A binder for this site on a bacterial cupin domain-containing protein had to cover exposed hydrocarbon while satisfying the polar groups beside it. The target's strands presented valines, a proline and an alanine, which invite nonpolar packing, but among them lay glutamates and an arginine, which are costly to take out of water without hydrogen-bonding partners.

The target sequence: MLERIDTPRTDKPWGYELLIAKTEVYVGKVLHVTAGQTLSLQYHERKDETIYLHHGEAVMVYHDDNGKPGECAMKPGDSFHIPPHSVHRLVAVGDCDFFEVSTPQLDDVVRLQDQYGRQGTVAP

The starting binder, a nanobody (VHH): DVQLQASGGGSVQAGGSLRLSCVASQNLDDFVWVGWYRQVPGSQRERVALIVFSYKSYAGSVEGRFTISRDNAKNSIYLQMNNLKPEDSAVYYCRAQGNNSYWGQGTQVTVSS

Structure prediction before any mutation:
Amino acid sequence: MLERIDTPRTDKPWGYELLIAKTEVYVGKVLHVTAGQTLSLQYHERKDETIYLHHGEAVMVYHDDNGKPGECAMKPGDSFHIPPHSVHRLVAVGDCDFFEVSTPQLDDVVRLQDQYGRQGTVAP
Amino acid sequence: DVQLQASGGGSVQAGGSLRLSCVASQNLDDFVWVGWYRQVPGSQRERVALIVFSYKSYAGSVEGRFTISRDNAKNSIYLQMNNLKPEDSAVYYCRAQGNNSYWGQGTQVTVSS
């Protein structure tokens, strides 16, 4: 049966999230990140996700297979697949809207660096 | 404790050039990104340019005229400003973003018609 659902909002230090889909097998979110904000340098133990930039200008910071840091510019329409254990960080150059689709592990984050004091935690 | 010291401002006629410098008290690789902002009285600071690793981004109003660069050996960030216009007049601030946001003291740029 078709069901109308709410899209719960969670405020974050860098903007907010909208949870637009959650089932036993997948999750969908909108991430709104304000200009100049820098998300945590982090990885996931089990969560497998793809991040898509819908609006804005951003940089994906990552570690390559040898653990060396790298970066990739993101423009609207760009996507990155982020499998488990891949170290990544989003940097918003302008105001950004990202779409995240993932497996359903919502609290699966290991923060290595965080400009908001959440390093080593799962706090929102 | 991170300190940023900005310099290179001054007065110049429209069409002229200035080069701003900002010296950090530590290695620039300790930061996620570095950049330049500017502010006129009564307005919010606005982004002029930034560098994330090797990626450079510019505000549309300065693209093609301004160039941001960095010299890690000197812990320095630069803004080369060419073809200056009166609307470029502002206090220019360097910024470094790591675990915290650090700002320089600002340097005044004044462009006369």

Residues were numbered sequentially along each chain, not by an antibody convention. Nothing was measured at the bench, and all structures and effects on binding were a model's predictions.

In the starting complex, the binder's CDR2 lay across the strands. Its Leu50, Val52 and Phe53 covered target Val93, Val59 and the patch around Pro69, respectively, while its Ser54 hydrogen-bonded to target Glu71 and its Tyr55 and Ser57 to target Glu57. In CDR1, Val32 and Trp33 met target Gly36, Thr38 and Arg89, and in CDR3, Gln97 bonded to target Gln115. Each mutant was made from the best design so far, called the template, and compared with it.

The CDR3 mutation Asn99Asp was predicted to strengthen binding. Asn99 had only grazed target Asp114, Gln115 and Gln119, and the aspartate stayed in equally faint contact with Asp114 and Gln115. Exchanging an amide for a carboxylate preserved the shape and added a negative charge, but these contacts did not explain the gain. The mutant became the template.

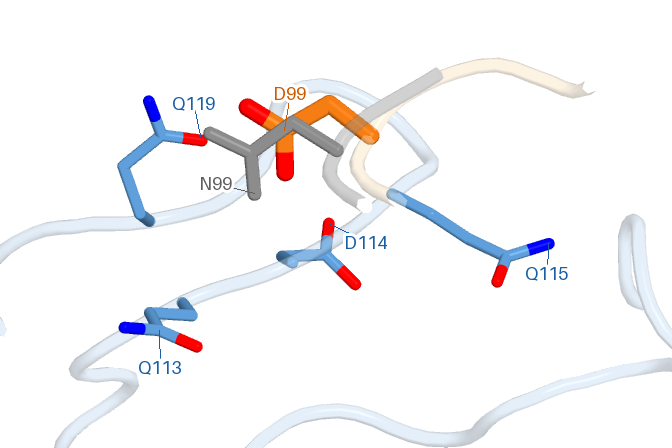
Asn99Asp, with the old side chain in gray, the new one in orange, and target Gln113, Asp114, Gln115 and Gln119 in blue. The close-ups each come from a single predicted structure, whose polar contacts are dashed; only those that persist from model to model count as bonds in the text.

Trp33Tyr, in CDR1, scored far below the template. The tryptophan had rested against target Gly36 and hydrogen-bonded to its backbone, whereas the mutant could not be placed reliably on the target. A glycine leaves the main chain open to a broad ring, and tyrosine may have been unable to reproduce the indole's combination of cover and bond geometry.

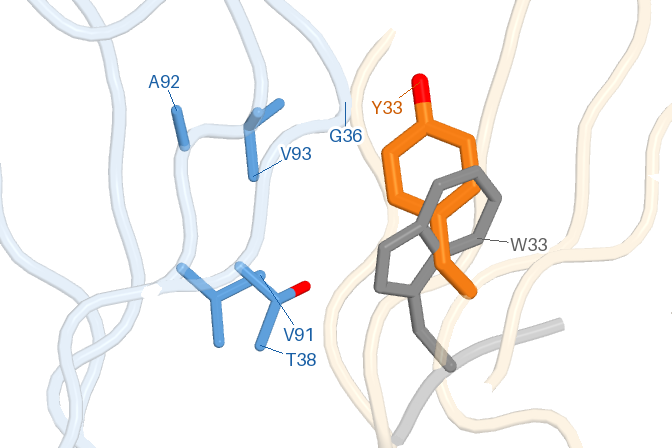
Trp33Tyr beside target Gly36, Thr38, Val91, Ala92 and Val93.

With Asp99Ser, predicted affinity decreased. Serine kept a light touch on target Gln115 and lost the one on Asp114. Elsewhere, binder Trp33 traded its hydrogen bond to the target Gly36 backbone for one to Thr38, and binder Phe53 gained contact with target Val61. Either the missing charge or this rearrangement could have been responsible.

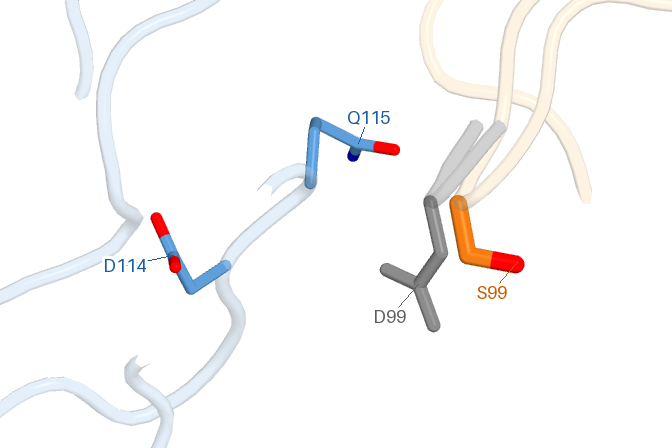
Asp99Ser near target Asp114 and Gln115.

Asp99Tyr was computed to be strongly unfavorable. Although the aspartate had made only marginal contact with the target loop, the tyrosine mutant yielded no dependable model of the complex. It removed a charge and added a bulky ring at once, and the two effects could not be separated.

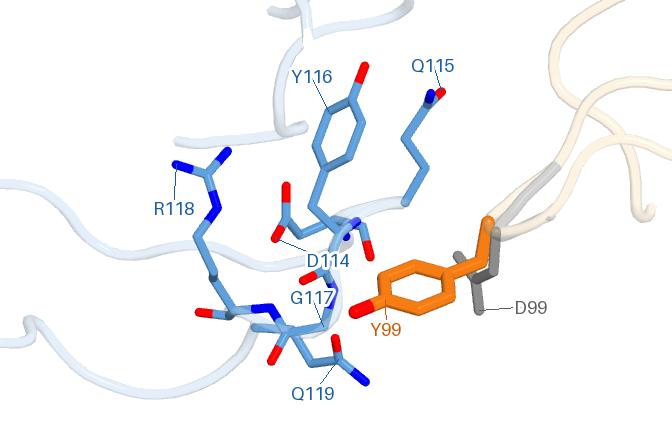
Asp99Tyr laid onto the template's pose, with the target residues from Asp114 to Gln119.

Gly98Tyr, at the neighboring CDR3 position, was predicted to weaken binding. Glycine had brushed target Gln115, and the much larger tyrosine merely added a glancing contact with target Gln113. The ring thus found little to cover, and it may have restricted a loop that benefited from glycine's backbone freedom.

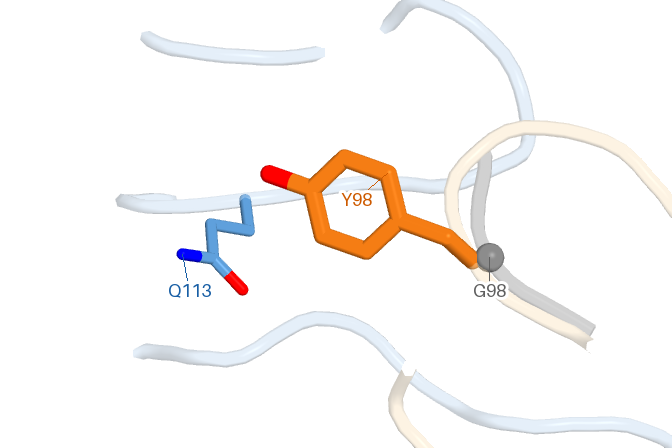
Gly98Tyr next to target Gln113.

The modelled interaction became much weaker with Leu50Tyr in CDR2. Leucine had made a simple aliphatic contact with target Val93, and no trustworthy binding geometry emerged for the mutant. A rigid ring tipped with a hydroxyl was probably a poor match for this nonpolar spot in both shape and polarity.

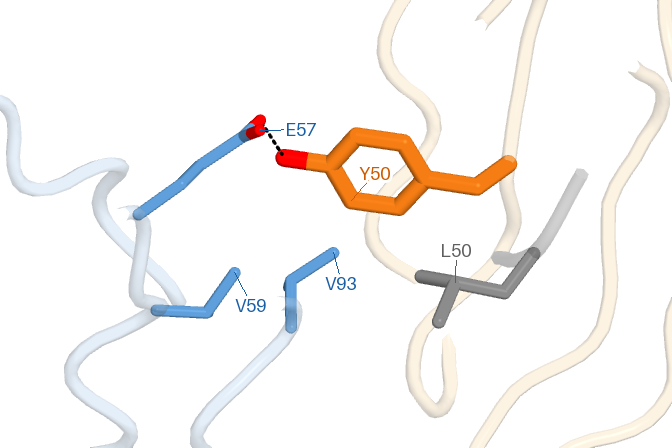
Leu50Tyr with target Glu57, Val59 and Val93.

The Asp99Thr mutant scored below the template. Like serine, threonine skimmed target Gln115 without reaching Asp114, and binder Phe53 again picked up target Val61. This time binder Trp33 kept its hydrogen bond, which made the lost carboxylate the likelier common cause of the two results.

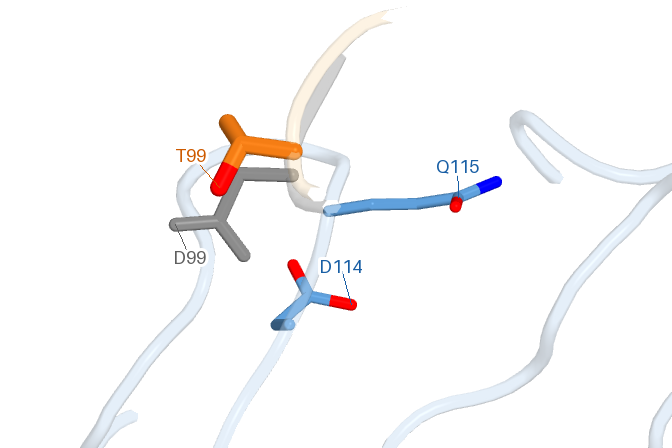
Asp99Thr near target Asp114 and Gln115.

Ser57Asn, in CDR2, was predicted to weaken binding greatly. Yet asparagine preserved the hydrogen bond to target Glu57, binder Phe53 gained contact with target Val61, and binder Tyr55 gained both packing and a backbone hydrogen bond with target Glu71. The contacts did not account for the loss. Possibly the longer side chain could keep its bond only by straining the loop around it.

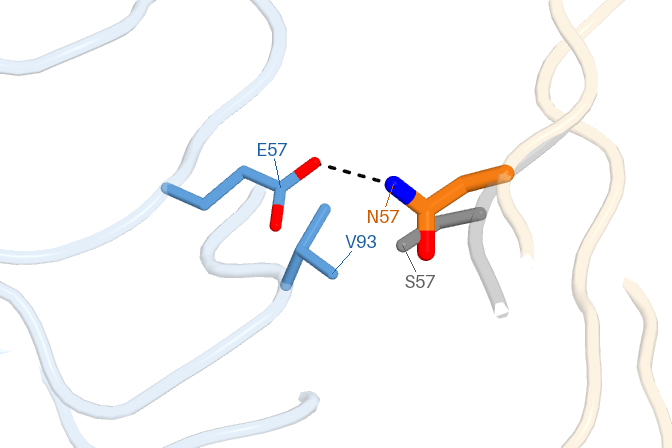
Ser57Asn beside target Glu57 and Val93.

Predicted affinity decreased sharply with Tyr55Arg. This CDR2 tyrosine had done two jobs, lying over target Val59 and Ala73 while hydrogen-bonding to target Glu57. Arginine could in principle pair with a glutamate, but the mutant had no well-defined bound position. A flexible, charged side chain was presumably a poor replacement for a ring on that nonpolar surface.

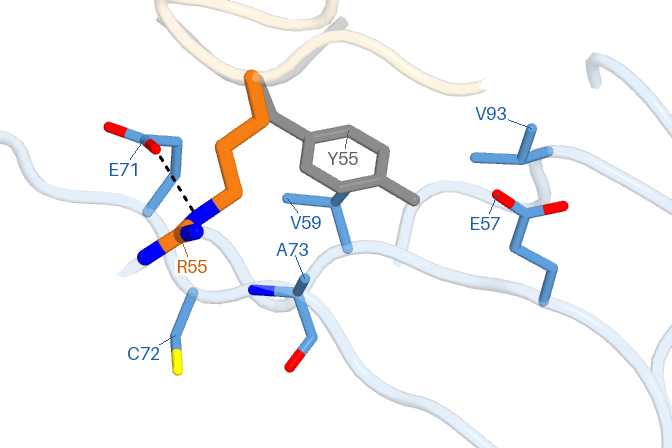
Tyr55Arg among target Glu57, Val59, Glu71, Cys72, Ala73 and Val93.

Ser54Thr left predicted affinity essentially unchanged. Threonine made the same backbone and side-chain hydrogen bonds to target Glu71 as serine had. The hydroxyl was conserved, and the extra methyl group apparently neither helped nor interfered. The template kept Ser54.

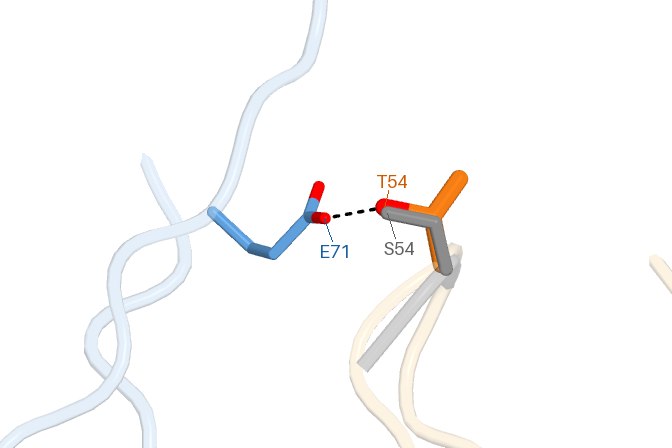
Ser54Thr next to target Glu71.

Phe53Met, also in CDR2, was computed to be favorable. In the template, phenylalanine had lain against target Pro69 and Glu71; methionine retained both and also reached Val61 and Gly70. Its flexible, unbranched chain probably followed the surface more closely than a flat ring could. Reaching Val61 was unlikely to be the whole reason, since phenylalanine had done so in several lower-scoring designs. Met53 was carried forward with Asp99 in the new template.

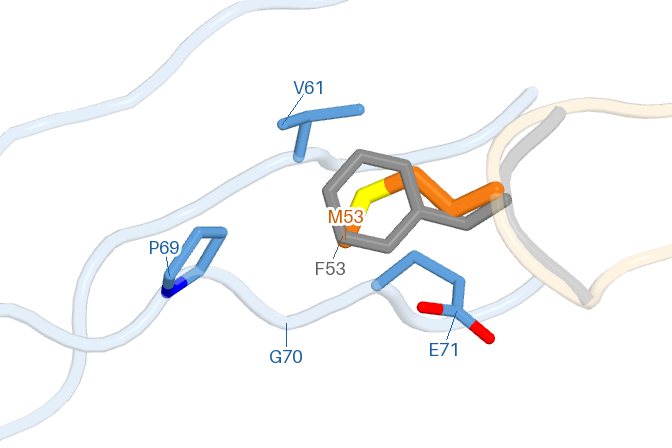
Phe53Met with target Val61, Pro69, Gly70 and Glu71.

Ser57Asp scored far below this template. Where serine had hydrogen-bonded to target Glu57, aspartate set one negative charge close to another, and binder Tyr55 lost its own bond to that glutamate. New packing of Asp57 against target Val93 and of Tyr55 against target Glu71 did not compensate. Repulsion probably contributed, but neutral asparagine had also fared badly, suggesting that serine's small size mattered too.

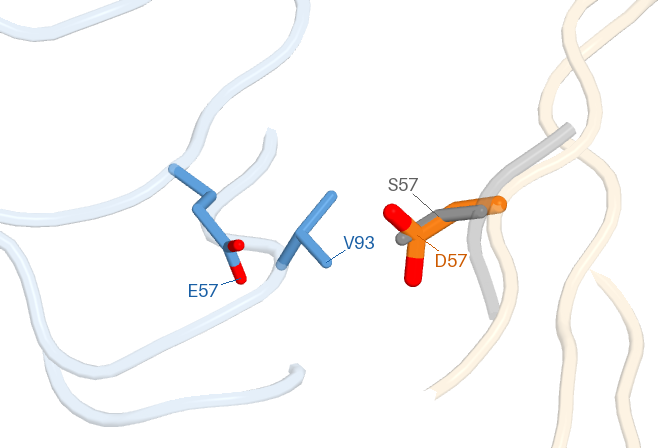
Ser57Asp beside target Glu57 and Val93.

Tyr55Leu made the modelled interaction much weaker. Leucine still covered target Val59 and Ala73 and extended to Glu71 and Cys72, but it could not hydrogen-bond to Glu57. Bonds gained elsewhere, from binder Trp33 to target Thr38 and through the backbone between binder Ser54 and target Glu71, did not make up the difference. Together with the arginine mutant, this suggested that the position needed a ring and a hydrogen-bond donor in the same side chain.

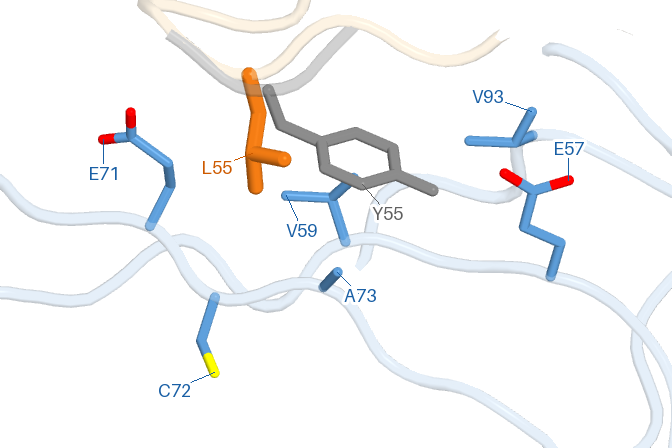
Tyr55Leu among target Glu57, Val59, Glu71, Cys72, Ala73 and Val93.

The Asp99Glu mutant scored about level with the template. The longer side chain exchanged faint contacts with target Asp114 and Gln115 for a faint one with target Arg118. Because the two acids performed alike while every neutral residue tried did worse, charge seemed to matter more than any particular contact, perhaps through longer-range attraction to that arginine. Asp99 was retained.

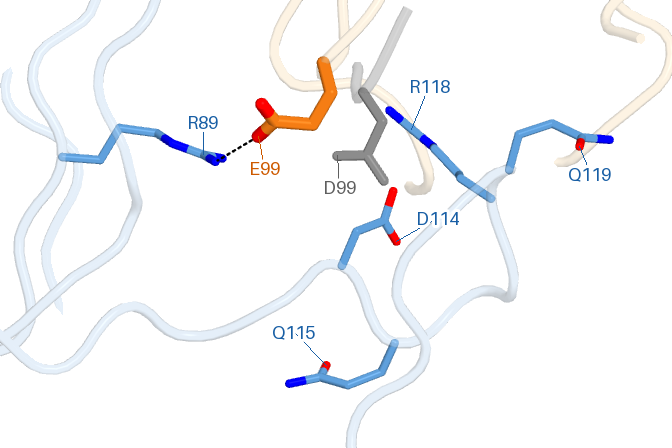
Asp99Glu with target Arg89, Asp114, Gln115, Arg118 and Gln119.

Leu50Phe was computed to be unfavorable. Phenylalanine maintained leucine's contact with target Val93 and added Val91, so wider nonpolar coverage was not enough. Both aromatic replacements had now fallen short, which pointed to a better fit for the smaller aliphatic side chain. The larger penalty for tyrosine, though found on an earlier template, may have reflected its hydroxyl.

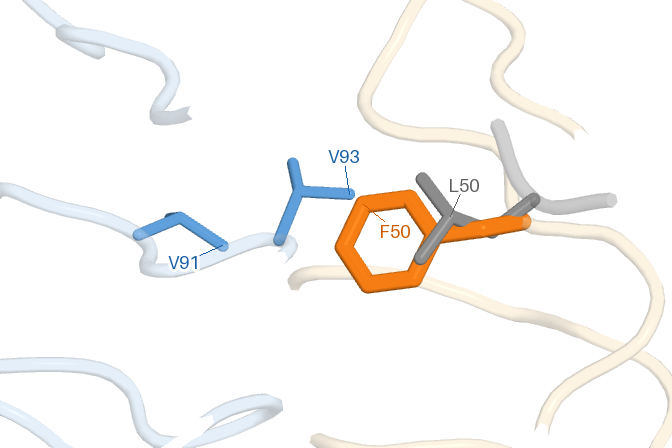
Leu50Phe near target Val91 and Val93.

Predicted affinity decreased with Trp33Thr. Threonine gave up the packing and hydrogen bond at target Gly36 and only just reached target Thr38 and Val91. Its neighbor in the binder, Val32, also lost its hold on target Thr38 and Arg89. New hydrogen bonds involving backbone atoms, from binder Gln97 to target Gly36 and from binder Ser54 to target Glu71, were insufficient. The indole therefore appeared to help seat CDR1 as well as supplying contacts of its own.

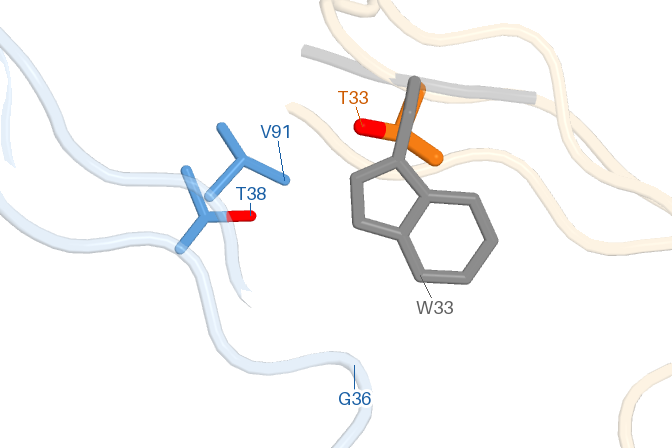
Trp33Thr beside target Gly36, Thr38 and Val91.

Val32Asn, in CDR1, was predicted to weaken binding. Valine had nestled against target Thr38 and Arg89; asparagine kept the first contact and replaced the second with a hydrogen bond. An amide must shed water to form such a bond, and the net return may have been smaller than that of the nonpolar packing it displaced.

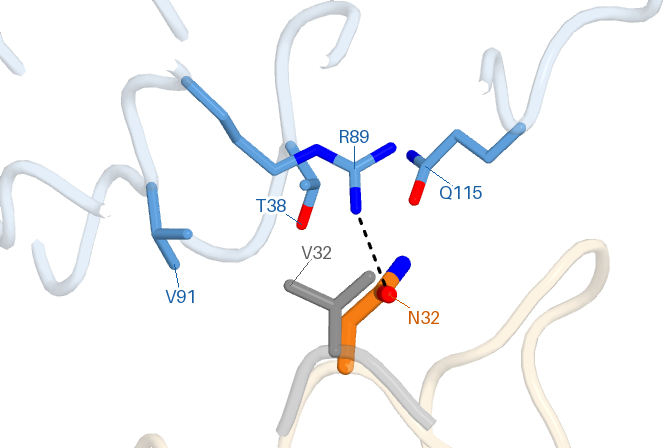
Val32Asn with target Thr38, Arg89, Val91 and Gln115.

The best design overall carried Phe53Met and Asn99Asp. It scored far above the starting nanobody, although its interface was predicted with only moderate confidence.

Its sequence: DVQLQASGGGSVQAGGSLRLSCVASQNLDDFVWVGWYRQVPGSQRERVALIVMSYKSYAGSVEGRFTISRDNAKNSIYLQMNNLKPEDSAVYYCRAQGDNSYWGQGTQVTVSS

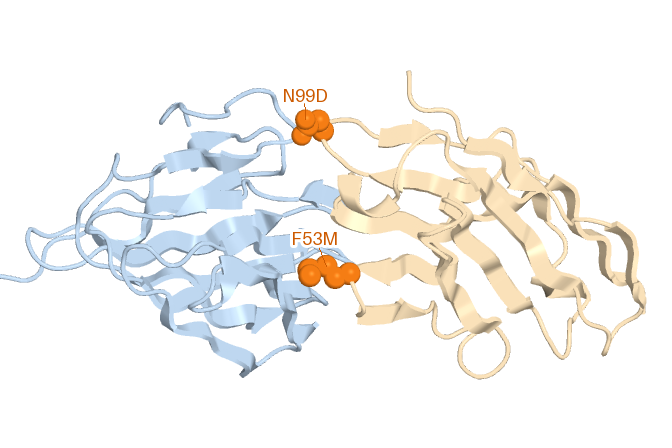
The whole final complex, with the target in pale blue, the binder in pale orange, and the changed side chains, Met53 and Asp99, as orange spheres.

The predictions favored a binder whose CDR2 combined aliphatic packing with hydroxyl groups directed at the target's glutamates. That meant leucine at position 50 against target Val93, flexible methionine at 53 over target Val61 and Pro69 to Glu71, and serine or threonine at 54 for target Glu71. Around target Glu57 the preferences were especially strict: tyrosine at binder position 55, to bond and pack at once, and a small serine at 57. In CDR1 they favored valine at 32 against target Thr38 and Arg89 and tryptophan at 33 over target Gly36, and in CDR3, glycine at 98 and an acid at 99. Binder Arg47, Val52 and Gln97 also contacted the target but were never varied.

The changes to avoid, by the same predictions, were aromatic rings at binder positions 50, 98 and 99, a larger or acidic residue at 57, a smaller one at 33, an amide at 32, and any replacement at 55 that did only half of tyrosine's job. Added contacts alone were a poor guide, since several mutants gained them while their predicted affinity decreased.